Target, a bacterial DUF296 domain-containing protein: MKYELTSMEKNIIICRLDKEDEIISSLKEIVKKQSIYGGFFYGIGAVKDIVLSYYDLNSKQYIDKEFNGEYEIVSLLGNISYVYASDEVIIHAHMAISDSNCVVYGGHLKKAVVSVTCELAIITVNDKLERVFNQDIGLYLLKP

Starting nanobody (VHH), numbered sequentially along the chain: EVQLVESGGGLVQAGGSLRLSCVASGITIRDKALAWYRQPPGNERDWVATIGGKDIYYADSVKGRFTVSRDNAKNTLYLQMNSLEPEDTATYYCWDQVREIWGQGTLVTVSS

Folding the sequences together gives this model.
């Protein structure tokens, strides 16, 4: 993994992920190294080896779809939070990708590998953001 | 590689008890968000219980009968099932929400 951190602002981190970096694991590493306790992020770039998901509320399960080949990142949005009373970080991200015909697919981001570059801004918050379990949904949800 | 492996299932008479185990490898389970699900024969997978850092939650159908716990030294999640009913017959799975990984399952059959 390679990235460059530049920051002109107290609470904004500018990152570039390099080819072959996996987005979720790279964000977890940045969160750990920079001691980030909460925030939101957005980015653009290009990816391969992509898995996007859809959460089926009836079965309380993710349904995965794999995308082979290289795609543009039209939108990467997400947040950084923690399981309640835990050091477990959750990177919750959604991604829209487009193919060579500009057809767009989107979903919950499970994994994606950078194929060219991925340029991110992480906006940090001062307080720890936590997630609390919601029995009706079956997931840990953000507690602002 | 992260893996979850369930065990402890079997045949038990109604009113009986079983303890299921889910052994994790590739991660330490301390404070991780983990869950038990079950899939009755011919039916969809149903949520049973969830354990996080300090919180534990149960489906209404199992409250008071089932208890989730973890043993950090053995890296193992447990499901203690008491007062079993035939409706508890299912394959039981453990699940890691953050890594989105399922175990292989262990079958519990409750006979009347």
């Amino acid at each position: 993994m390679k990235y460059e951190l530049t920051s002109m602002e107290k609470n904004i981190i500018i990152c570039r992920l390099d080819k072959e970096d996996e987005i979720i694991s790279s964000l977890k590493e940045i969160v750990k190294k920079q001691s980030i306790y909460g925030g939101f992020f957005y980015g653009i770039g290009a990816v391969k080896d992509i898995v996007l998901s859809y959460y089926d509320l009836n079965s309380k399960q993710y349904i995965d779809k794999e995308f082979n080949g290289e795609y543009e990142i039209v939108s990467l949005l997400g947040n950084i939070s923690y399981v309640y009373a835990s050091d477990e970080v959750i990177i919750h991200a959604h991604m829209a990708i487009s193919d060579s015909n500009c057809v767009v697919y989107g979903g919950h981001l499970k994994k994606a590998v950078v194929s060219v570059t991925c340029e991110l801004a992480i906006i940090t918050v001062n307080d720890k953001l936590e997630r609390v379990f919601n029995q009706d949904i079956g997931l840990y949800l953000l507690k602002p | 590689e992260v893996q979850l492996v369930e065990s402890g299932g079997g045949l038990v008479q109604a009113g009986g008890s079983l303890r299921l185990s889910c052994v994790a490898s590739g991660i330490t389970i301390r404070d991780k968000a983990l869950a038990w699900y079950r899939q009755p024969p011919g039916n969809e997978r149903d949520w049973v219980a969830t354990i996080g850092g300090k919180d534990i939650y149960y489906a209404d159908s199992v409250k008071g009968r089932f208890t989730v716990s973890r043993d950090n030294a053995k890296n193992t999640l447990y499901l203690q099932m008491n007062s079993l009913e035939p409706e508890d017959t299912a394959t039981y799975y453990c699940w890691d929400q953050v890594r989105e990984i399922w175990g292989q399952g262990t079958l519990v059959t409750v006979s009347s």

All structures and effects on binding were computed, and none was tested by experiment.

## Design 1

Relative to the starting nanobody, the first reference, p.Lys32Arg with p.Trp95Val was predicted to bind about the same. In CDR1, Arg32 kept the lysine's contact with target Glu88 and added a salt bridge. In CDR3, the small Val95 lost the tryptophan's contact with target Leu139. The backbone of binder Ala33 gained a hydrogen bond to Glu88, but binder Gly52 and Gln97 lost theirs to target Tyr140. Gains and losses may have cancelled, and the reference was unchanged.

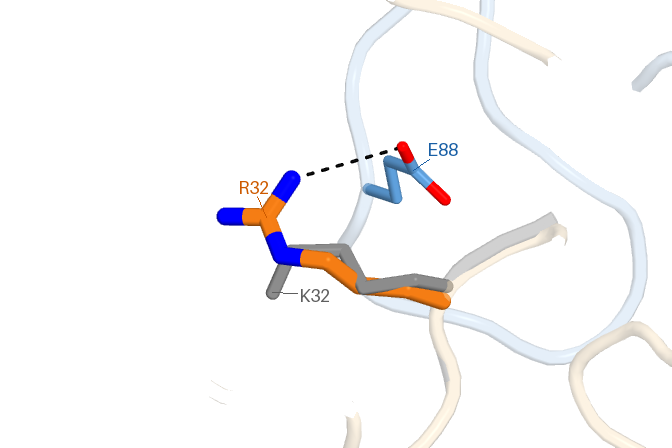
Binder mutation p.Lys32Arg beside target Glu88, with the old side chain gray, the new one orange and the target blue. Throughout, dashed lines are the polar contacts of just the one model drawn; the description keeps to bonds found in a majority of the models.

## Design 2

Logged against the reference, p.Asp31Leu with p.Val98Gly came out roughly equivalent in predicted binding. Leu31 in CDR1 kept the backbone hydrogen bond to target Ser86 and also rested against that residue. Gly98 in CDR3 gave up the valine's contacts with target Glu88 and Ile90, making a backbone hydrogen bond to target Lys28 instead. The salt bridge to Glu88 passed from binder Arg99 to Lys32. This looked like an even exchange, and neither mutation was kept.

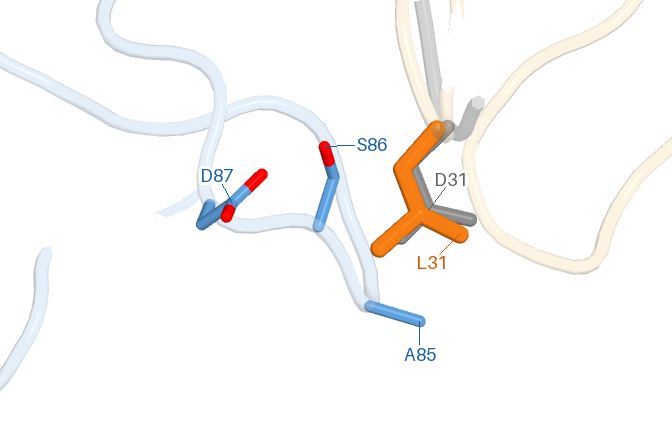
Binder mutation p.Asp31Leu near target Ala85, Ser86 and Asp87.

## Design 3

For the variant carrying p.Ala33Met and p.Asp55Tyr, predicted affinity fell far below the reference, and no reliable complex emerged. Ala33 in CDR1 had sat against target Val83 and Tyr140, and Asp55 in CDR2 against target Tyr84. Both replacements were bulkier, so crowding was plausible, though it could not be traced to either site.

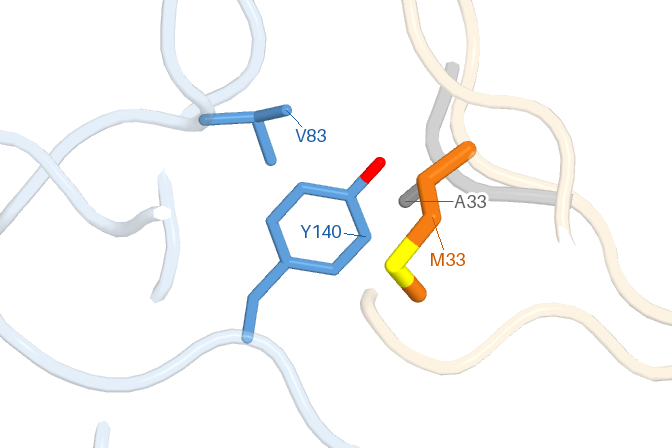
Binder mutation p.Ala33Met with target Val83 and Tyr140.

## Design 4

Compared with the reference, p.Thr50Ser with p.Arg99Lys was expected to bind far worse, and its placement on the target was uncertain. Thr50 in CDR2 had touched target Phe133 and Tyr140, while Arg99 in CDR3 had formed a salt bridge with target Glu88. Serine lacks threonine's methyl group, and lysine keeps the charge but offers fewer hydrogen-bond donors. Either loss might have mattered, conservative as both mutations looked.

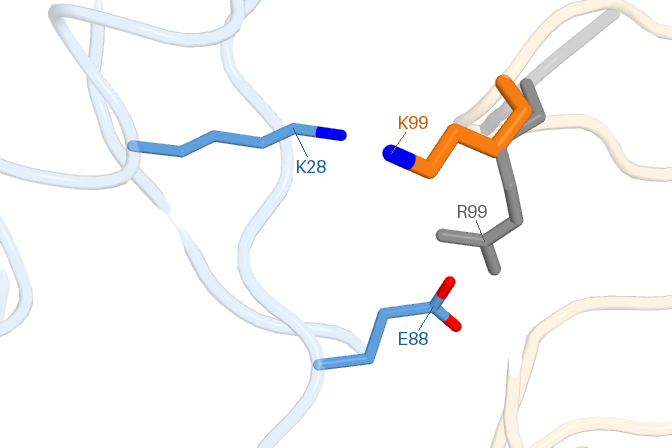
Binder mutation p.Arg99Lys with target Lys28 and Glu88.

## Design 5

The entry for p.Lys54Tyr with p.Gln97Trp showed predicted binding about level with the reference. Tyr54 in CDR2 touched target Ala85, as the lysine had. Trp97 in CDR3 extended the glutamine's contacts with target Leu139 and Tyr140 to Phe133 and Gly138, but lost the hydrogen bond to the Tyr140 backbone. Binder Gly52 also lost its bond to Tyr140. Broader packing may only have offset the missing polar contacts, and the reference stayed.

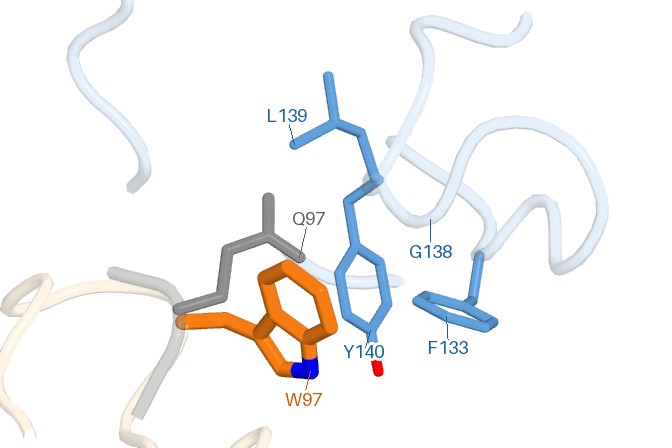
Binder mutation p.Gln97Trp among target Phe133, Gly138, Leu139 and Tyr140.

## Design 6

With p.Thr50Met and p.Gly52Met on the binder, modelled affinity dropped sharply relative to the reference, leaving no dependable pose. Both CDR2 positions had faced target Tyr140, Thr50 through packing and Gly52 through a backbone hydrogen bond. Two long side chains so close together may have been more than this surface could accommodate.

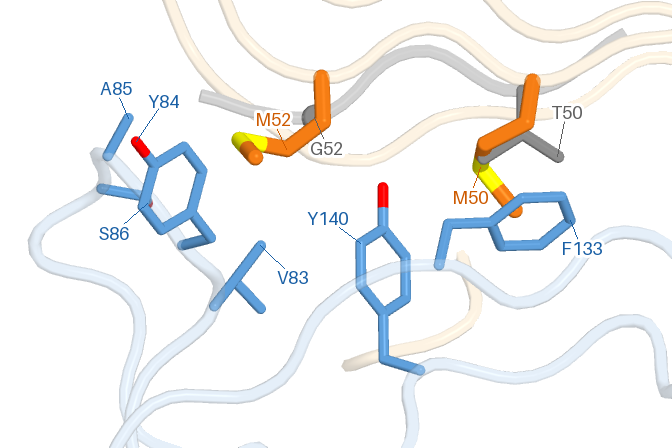
Binder mutations p.Gly52Met and p.Thr50Met near target Val83, Tyr84, Ala85, Ser86, Phe133 and Tyr140.

## Design 7

Relative to the reference, p.Gly53Asp with p.Tyr57Asp was predicted to bind far worse, and the nanobody could not be placed with confidence. In CDR2, Gly53 had only grazed the target stretch from Val83 to Ser86, while Tyr57 had leaned on target Phe133. The mutations removed an aromatic contact, reduced backbone freedom and added negative charge, any of which could have contributed.

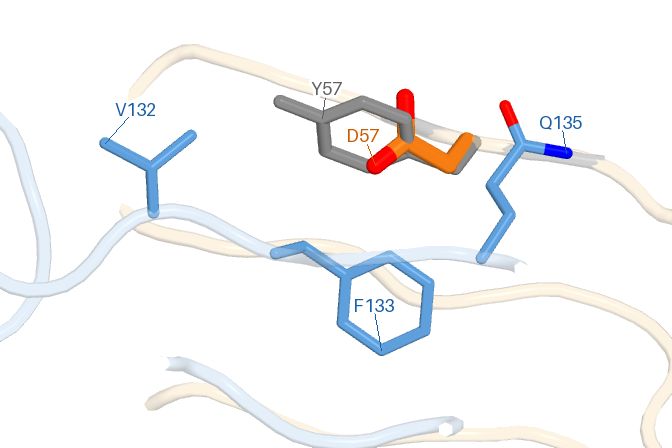
Binder mutation p.Tyr57Asp, laid onto the reference pose, near target Val132, Phe133 and Gln135.

## Design 8

Logged against the reference, p.Gly52Ser with p.Glu100Leu was far worse in predicted binding and gave no trustworthy complex. Glu100 in CDR3 had contacted target Tyr62, His108 and Lys110, with a hydrogen bond to His108. Leucine removed a like charge near target Asp64, but its side chain cannot hydrogen bond and probably suited this polar patch poorly. The effect of serine at position 52, facing target Tyr140, could not be separated.

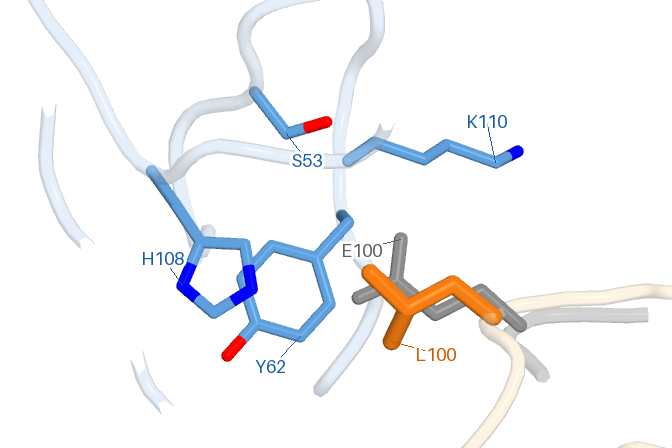
Binder mutation p.Glu100Leu among target Ser53, Tyr62, His108 and Lys110.

## Design 9

For the variant carrying p.Gly52Val and p.Gln97Tyr, predicted affinity rose relative to the reference. Val52 replaced the glycine's backbone hydrogen bond to target Tyr140 with nonpolar contact. Tyr97 retained the glutamine's contacts with target Leu139 and Tyr140, including the hydrogen bond to the Tyr140 backbone, and also reached target Ile90. Unlike the tryptophan of design 5, it thus added packing while keeping that bond.

Binder Asp31 lost its hydrogen bond to target Ser86, and Ala33 its contact with target Val83. Better coverage around Tyr140 plausibly outweighed these losses, though neither mutation could be credited alone. Both were carried forward in the new reference.

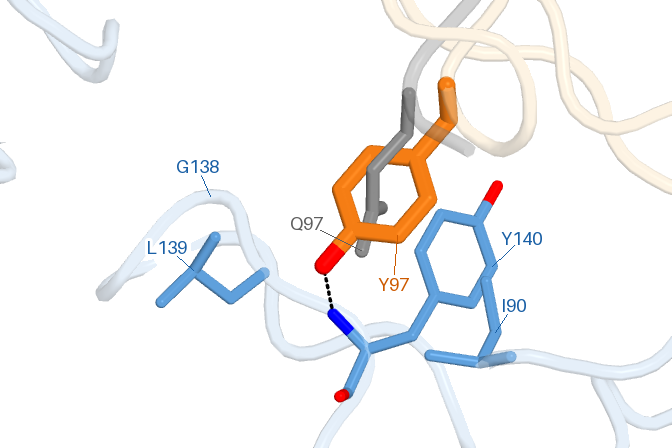
Binder mutation p.Gln97Tyr with target Ile90, Gly138, Leu139 and Tyr140.

## Design 10

Compared with the new reference, p.Val52Met with p.Glu100Gln was expected to bind worse. Met52 reached beyond target Tyr140 to Val83 and Tyr84. Gln100, however, lost the glutamate's hydrogen bond to target His108 and only brushed Tyr62 and Lys110, while binder Val98 came away from target Ile90. The methionine's wider reach evidently brought no net benefit in a design whose CDR3 had loosened.

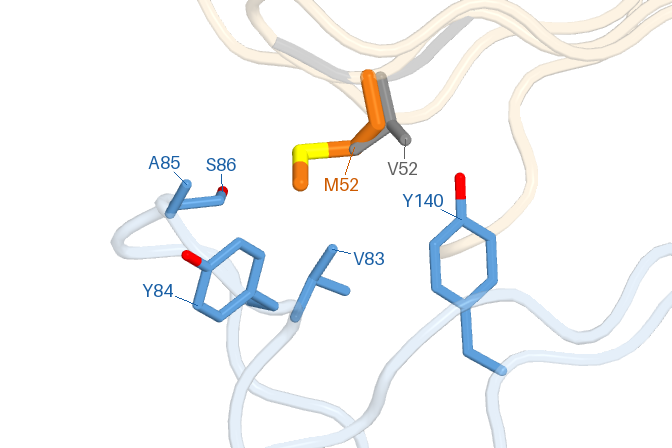
Binder mutation p.Val52Met with target Val83, Tyr84, Ala85, Ser86 and Tyr140.

## Design 11

The entry for p.Gly53Pro with p.Tyr97Arg showed predicted binding far below the reference, with no credible pose. Gly53 had scarcely met target Ala85, but proline could have distorted CDR2 by restricting its backbone. Arginine replaced a ring lying against target Ile90, Leu139 and Tyr140 with a charged group, probably a poor match for those largely nonpolar neighbours.

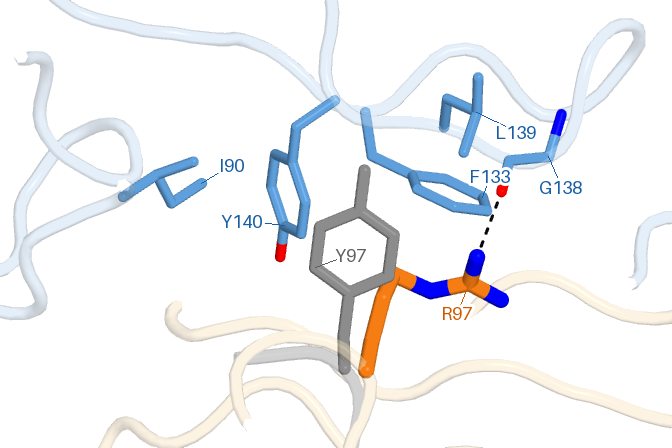
Binder mutation p.Tyr97Arg among target Ile90, Phe133, Gly138, Leu139 and Tyr140.

## Design 12

With p.Asp31Pro and p.Lys32Met on the binder, modelled affinity increased over the reference, and the pose shifted. Pro31 lightly touched target Glu88, where the aspartate had grazed Ala85 and Ser86. Met32 exchanged the lysine's packing against Glu88 for contact with target Val83 and a backbone hydrogen bond to Glu88. Binder Ile29 came to rest on target Asp87 and Glu88, and Val52 on target Phe133, while framework Trp47 left target Lys60 and Phe133.

Proline may have stiffened CDR1, and methionine offered a nonpolar partner for Val83, but their contributions were not isolated. Both were kept, and this design became the reference.

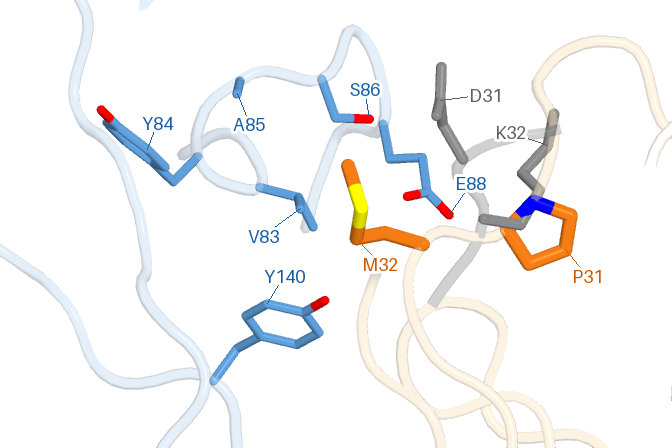
Binder mutations p.Lys32Met and p.Asp31Pro near target Val83, Tyr84, Ala85, Ser86, Glu88 and Tyr140.

## Design 13

Relative to this reference, p.Thr50Val with p.Val98Ile was predicted to bind far worse, and no convincing complex formed. Thr50 had touched target Phe133, and Val98 had nestled against target Glu88, Ile90 and Tyr140. Valine removed the hydroxyl at position 50, and isoleucine added a carbon at a possibly snug site. The earlier contacts did not explain so large an effect from such modest changes.

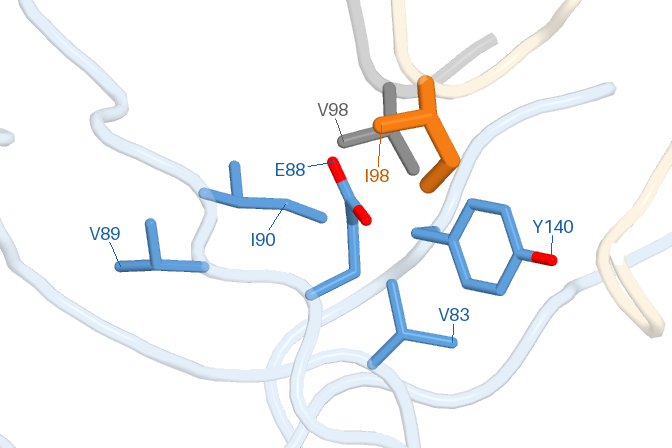
Binder mutation p.Val98Ile among target Val83, Glu88, Val89, Ile90 and Tyr140.

## Design 14

Logged against the reference, p.Ile29Asn with p.Glu100Tyr was far worse in predicted binding. The polar Asn29 in CDR1 lost the isoleucine's contact with target Asp87 and barely reached Glu88. Tyr100 lay against target Tyr62 and His108 and kept a backbone hydrogen bond to Lys110, but lost the bond to His108. Binder Met32 also lost its hydrogen bond to Glu88, suggesting that both CDR1 and CDR3 were less well anchored.

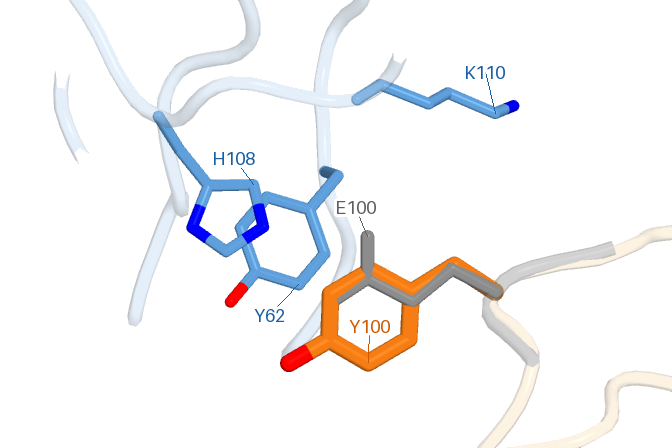
Binder mutation p.Glu100Tyr with target Tyr62, His108 and Lys110.

## Design 15

For the variant carrying p.Ile29Val and p.Pro31Tyr, predicted affinity fell well below the reference, a large loss. The shorter Val29 only skimmed target Glu88, and Tyr31 found no stable partner. Binder Met32, although unchanged, lost both its contact with target Val83 and its hydrogen bond to Glu88. The pair appeared to have unseated CDR1, perhaps through reduced reach at position 29 or lost rigidity at position 31.

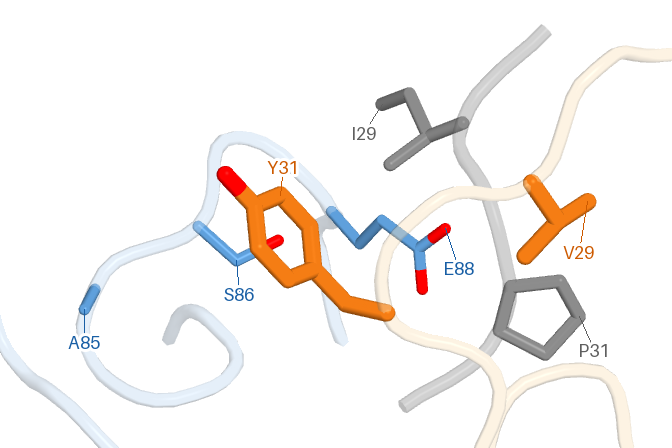
Binder mutations p.Ile29Val and p.Pro31Tyr, with the old binder laid onto the new pose, near target Ala85, Ser86 and Glu88.

## Design 16

Compared with the reference, p.Tyr97Trp with p.Arg99Lys was expected to bind far worse. In the shifted pose, Tyr97 had lain against target Phe133 and Tyr140; Trp97 kept Phe133 but traded Tyr140 for Gly138. Lys99 preserved the salt bridge to target Glu88, while binder Met32 again lost its hydrogen bond there. Tryptophan had been tolerated in design 5, so the loss may have depended on this pose or on the lysine, which also featured in design 4.

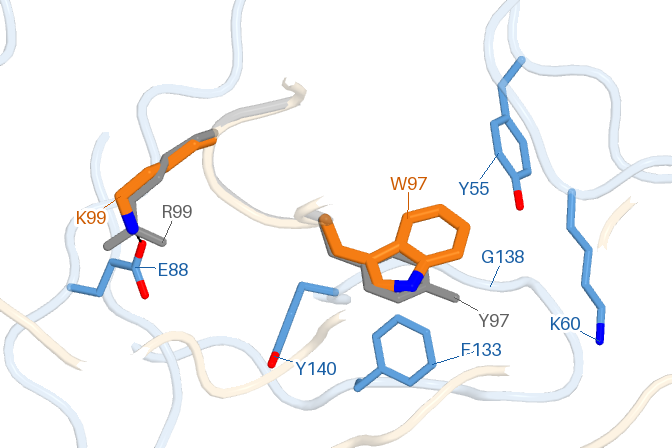
Binder mutations p.Tyr97Trp and p.Arg99Lys near target Tyr55, Lys60, Glu88, Phe133, Gly138 and Tyr140.

## Design 17

The entry for p.Ile29Arg with p.Val52Leu showed predicted binding far below the reference. Arg29 still touched target Asp87 and Glu88 but formed no salt bridge with either, and Leu52 still touched target Phe133. The clearest change was at binder Met32, which lost target Val83 and its hydrogen bond to Glu88. The larger side chains may have nudged CDR1 out of position while keeping their own partners.

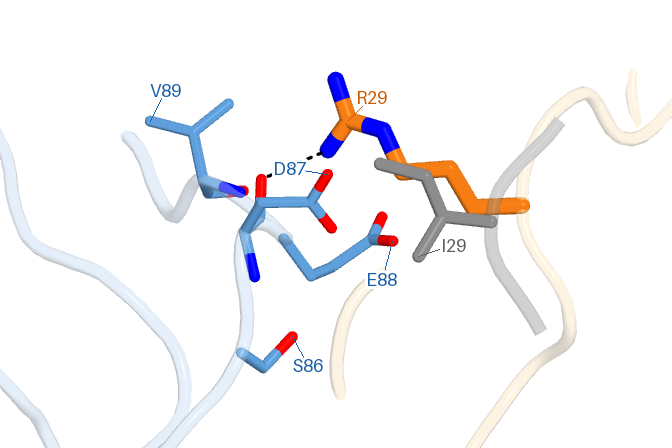
Binder mutation p.Ile29Arg near target Ser86, Asp87, Glu88 and Val89.

## Design 18

With p.Val52Leu and p.Tyr97Gln on the binder, modelled affinity dropped steeply from the reference, and no pose was reliable. Val52 had contacted target Phe133, and Tyr97 both Phe133 and Tyr140. Glutamine had served in the starting nanobody, but the shifted pose may have relied on an aromatic ring there. Leucine at position 52, shared with design 17, was an equally possible cause.

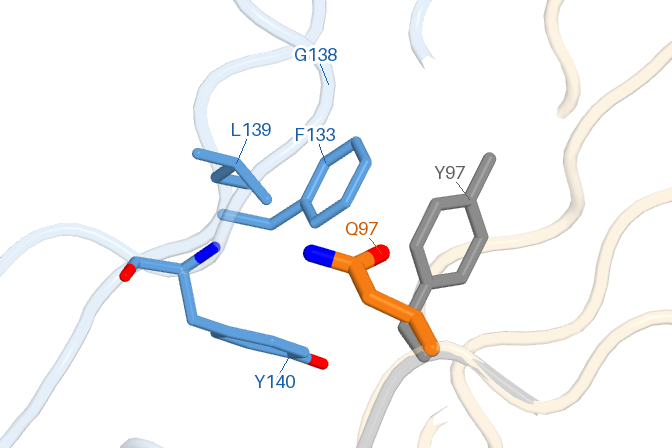
Binder mutation p.Tyr97Gln, laid onto the reference pose, with target Phe133, Gly138, Leu139 and Tyr140.

## Final design

Design 12 was the best overall, carrying p.Asp31Pro, p.Lys32Met, p.Gly52Val and p.Gln97Tyr. It was predicted to bind far better than the starting nanobody, with a confidently modelled interface.

Final sequence: EVQLVESGGGLVQAGGSLRLSCVASGITIRPMALAWYRQPPGNERDWVATIVGKDIYYADSVKGRFTVSRDNAKNTLYLQMNSLEPEDTATYYCWDYVREIWGQGTLVTVSS

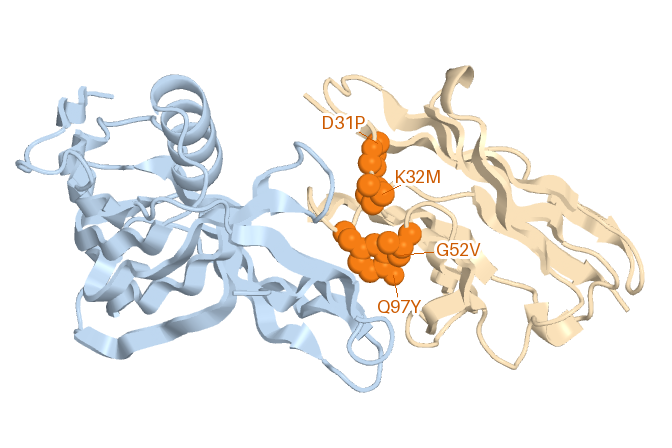
The whole final complex, with the target pale blue, the binder pale orange and the side chains that differ from the start as orange spheres.

## What the predictions favored

Mutations were always made in pairs, so preferences at single positions remained inferences. Around target Phe133, Tyr140 and Ile90, the predictions favored one aromatic ring, binder Tyr97, supported by the compact Ala33, Thr50, Val52 and Val98.

Along target Val83, Asp87 and Glu88, they favored a nonpolar CDR1 with Ile29, Pro31 and Met32, while binder Arg99 supplied the salt bridge to Glu88. The Met32 backbone hydrogen bond to Glu88 was missing from every later design that could be posed, and each was predicted to bind far worse.

At target His108 and Lys110, they favored the hydrogen-bonding Glu100 over leucine, glutamine or tyrosine. Binder Tyr37, Arg45, Trp47 and Tyr57 completed the interface at target Lys60, Gln61 and Gln135.

The predictions argued against replacing Ile29, Thr50, Gly53 or Arg99, enlarging Ala33 or Val52, and putting a charge at position 97. A close fit appeared to matter more than added bulk or positive charge, and even conservative substitutions could accompany large predicted losses.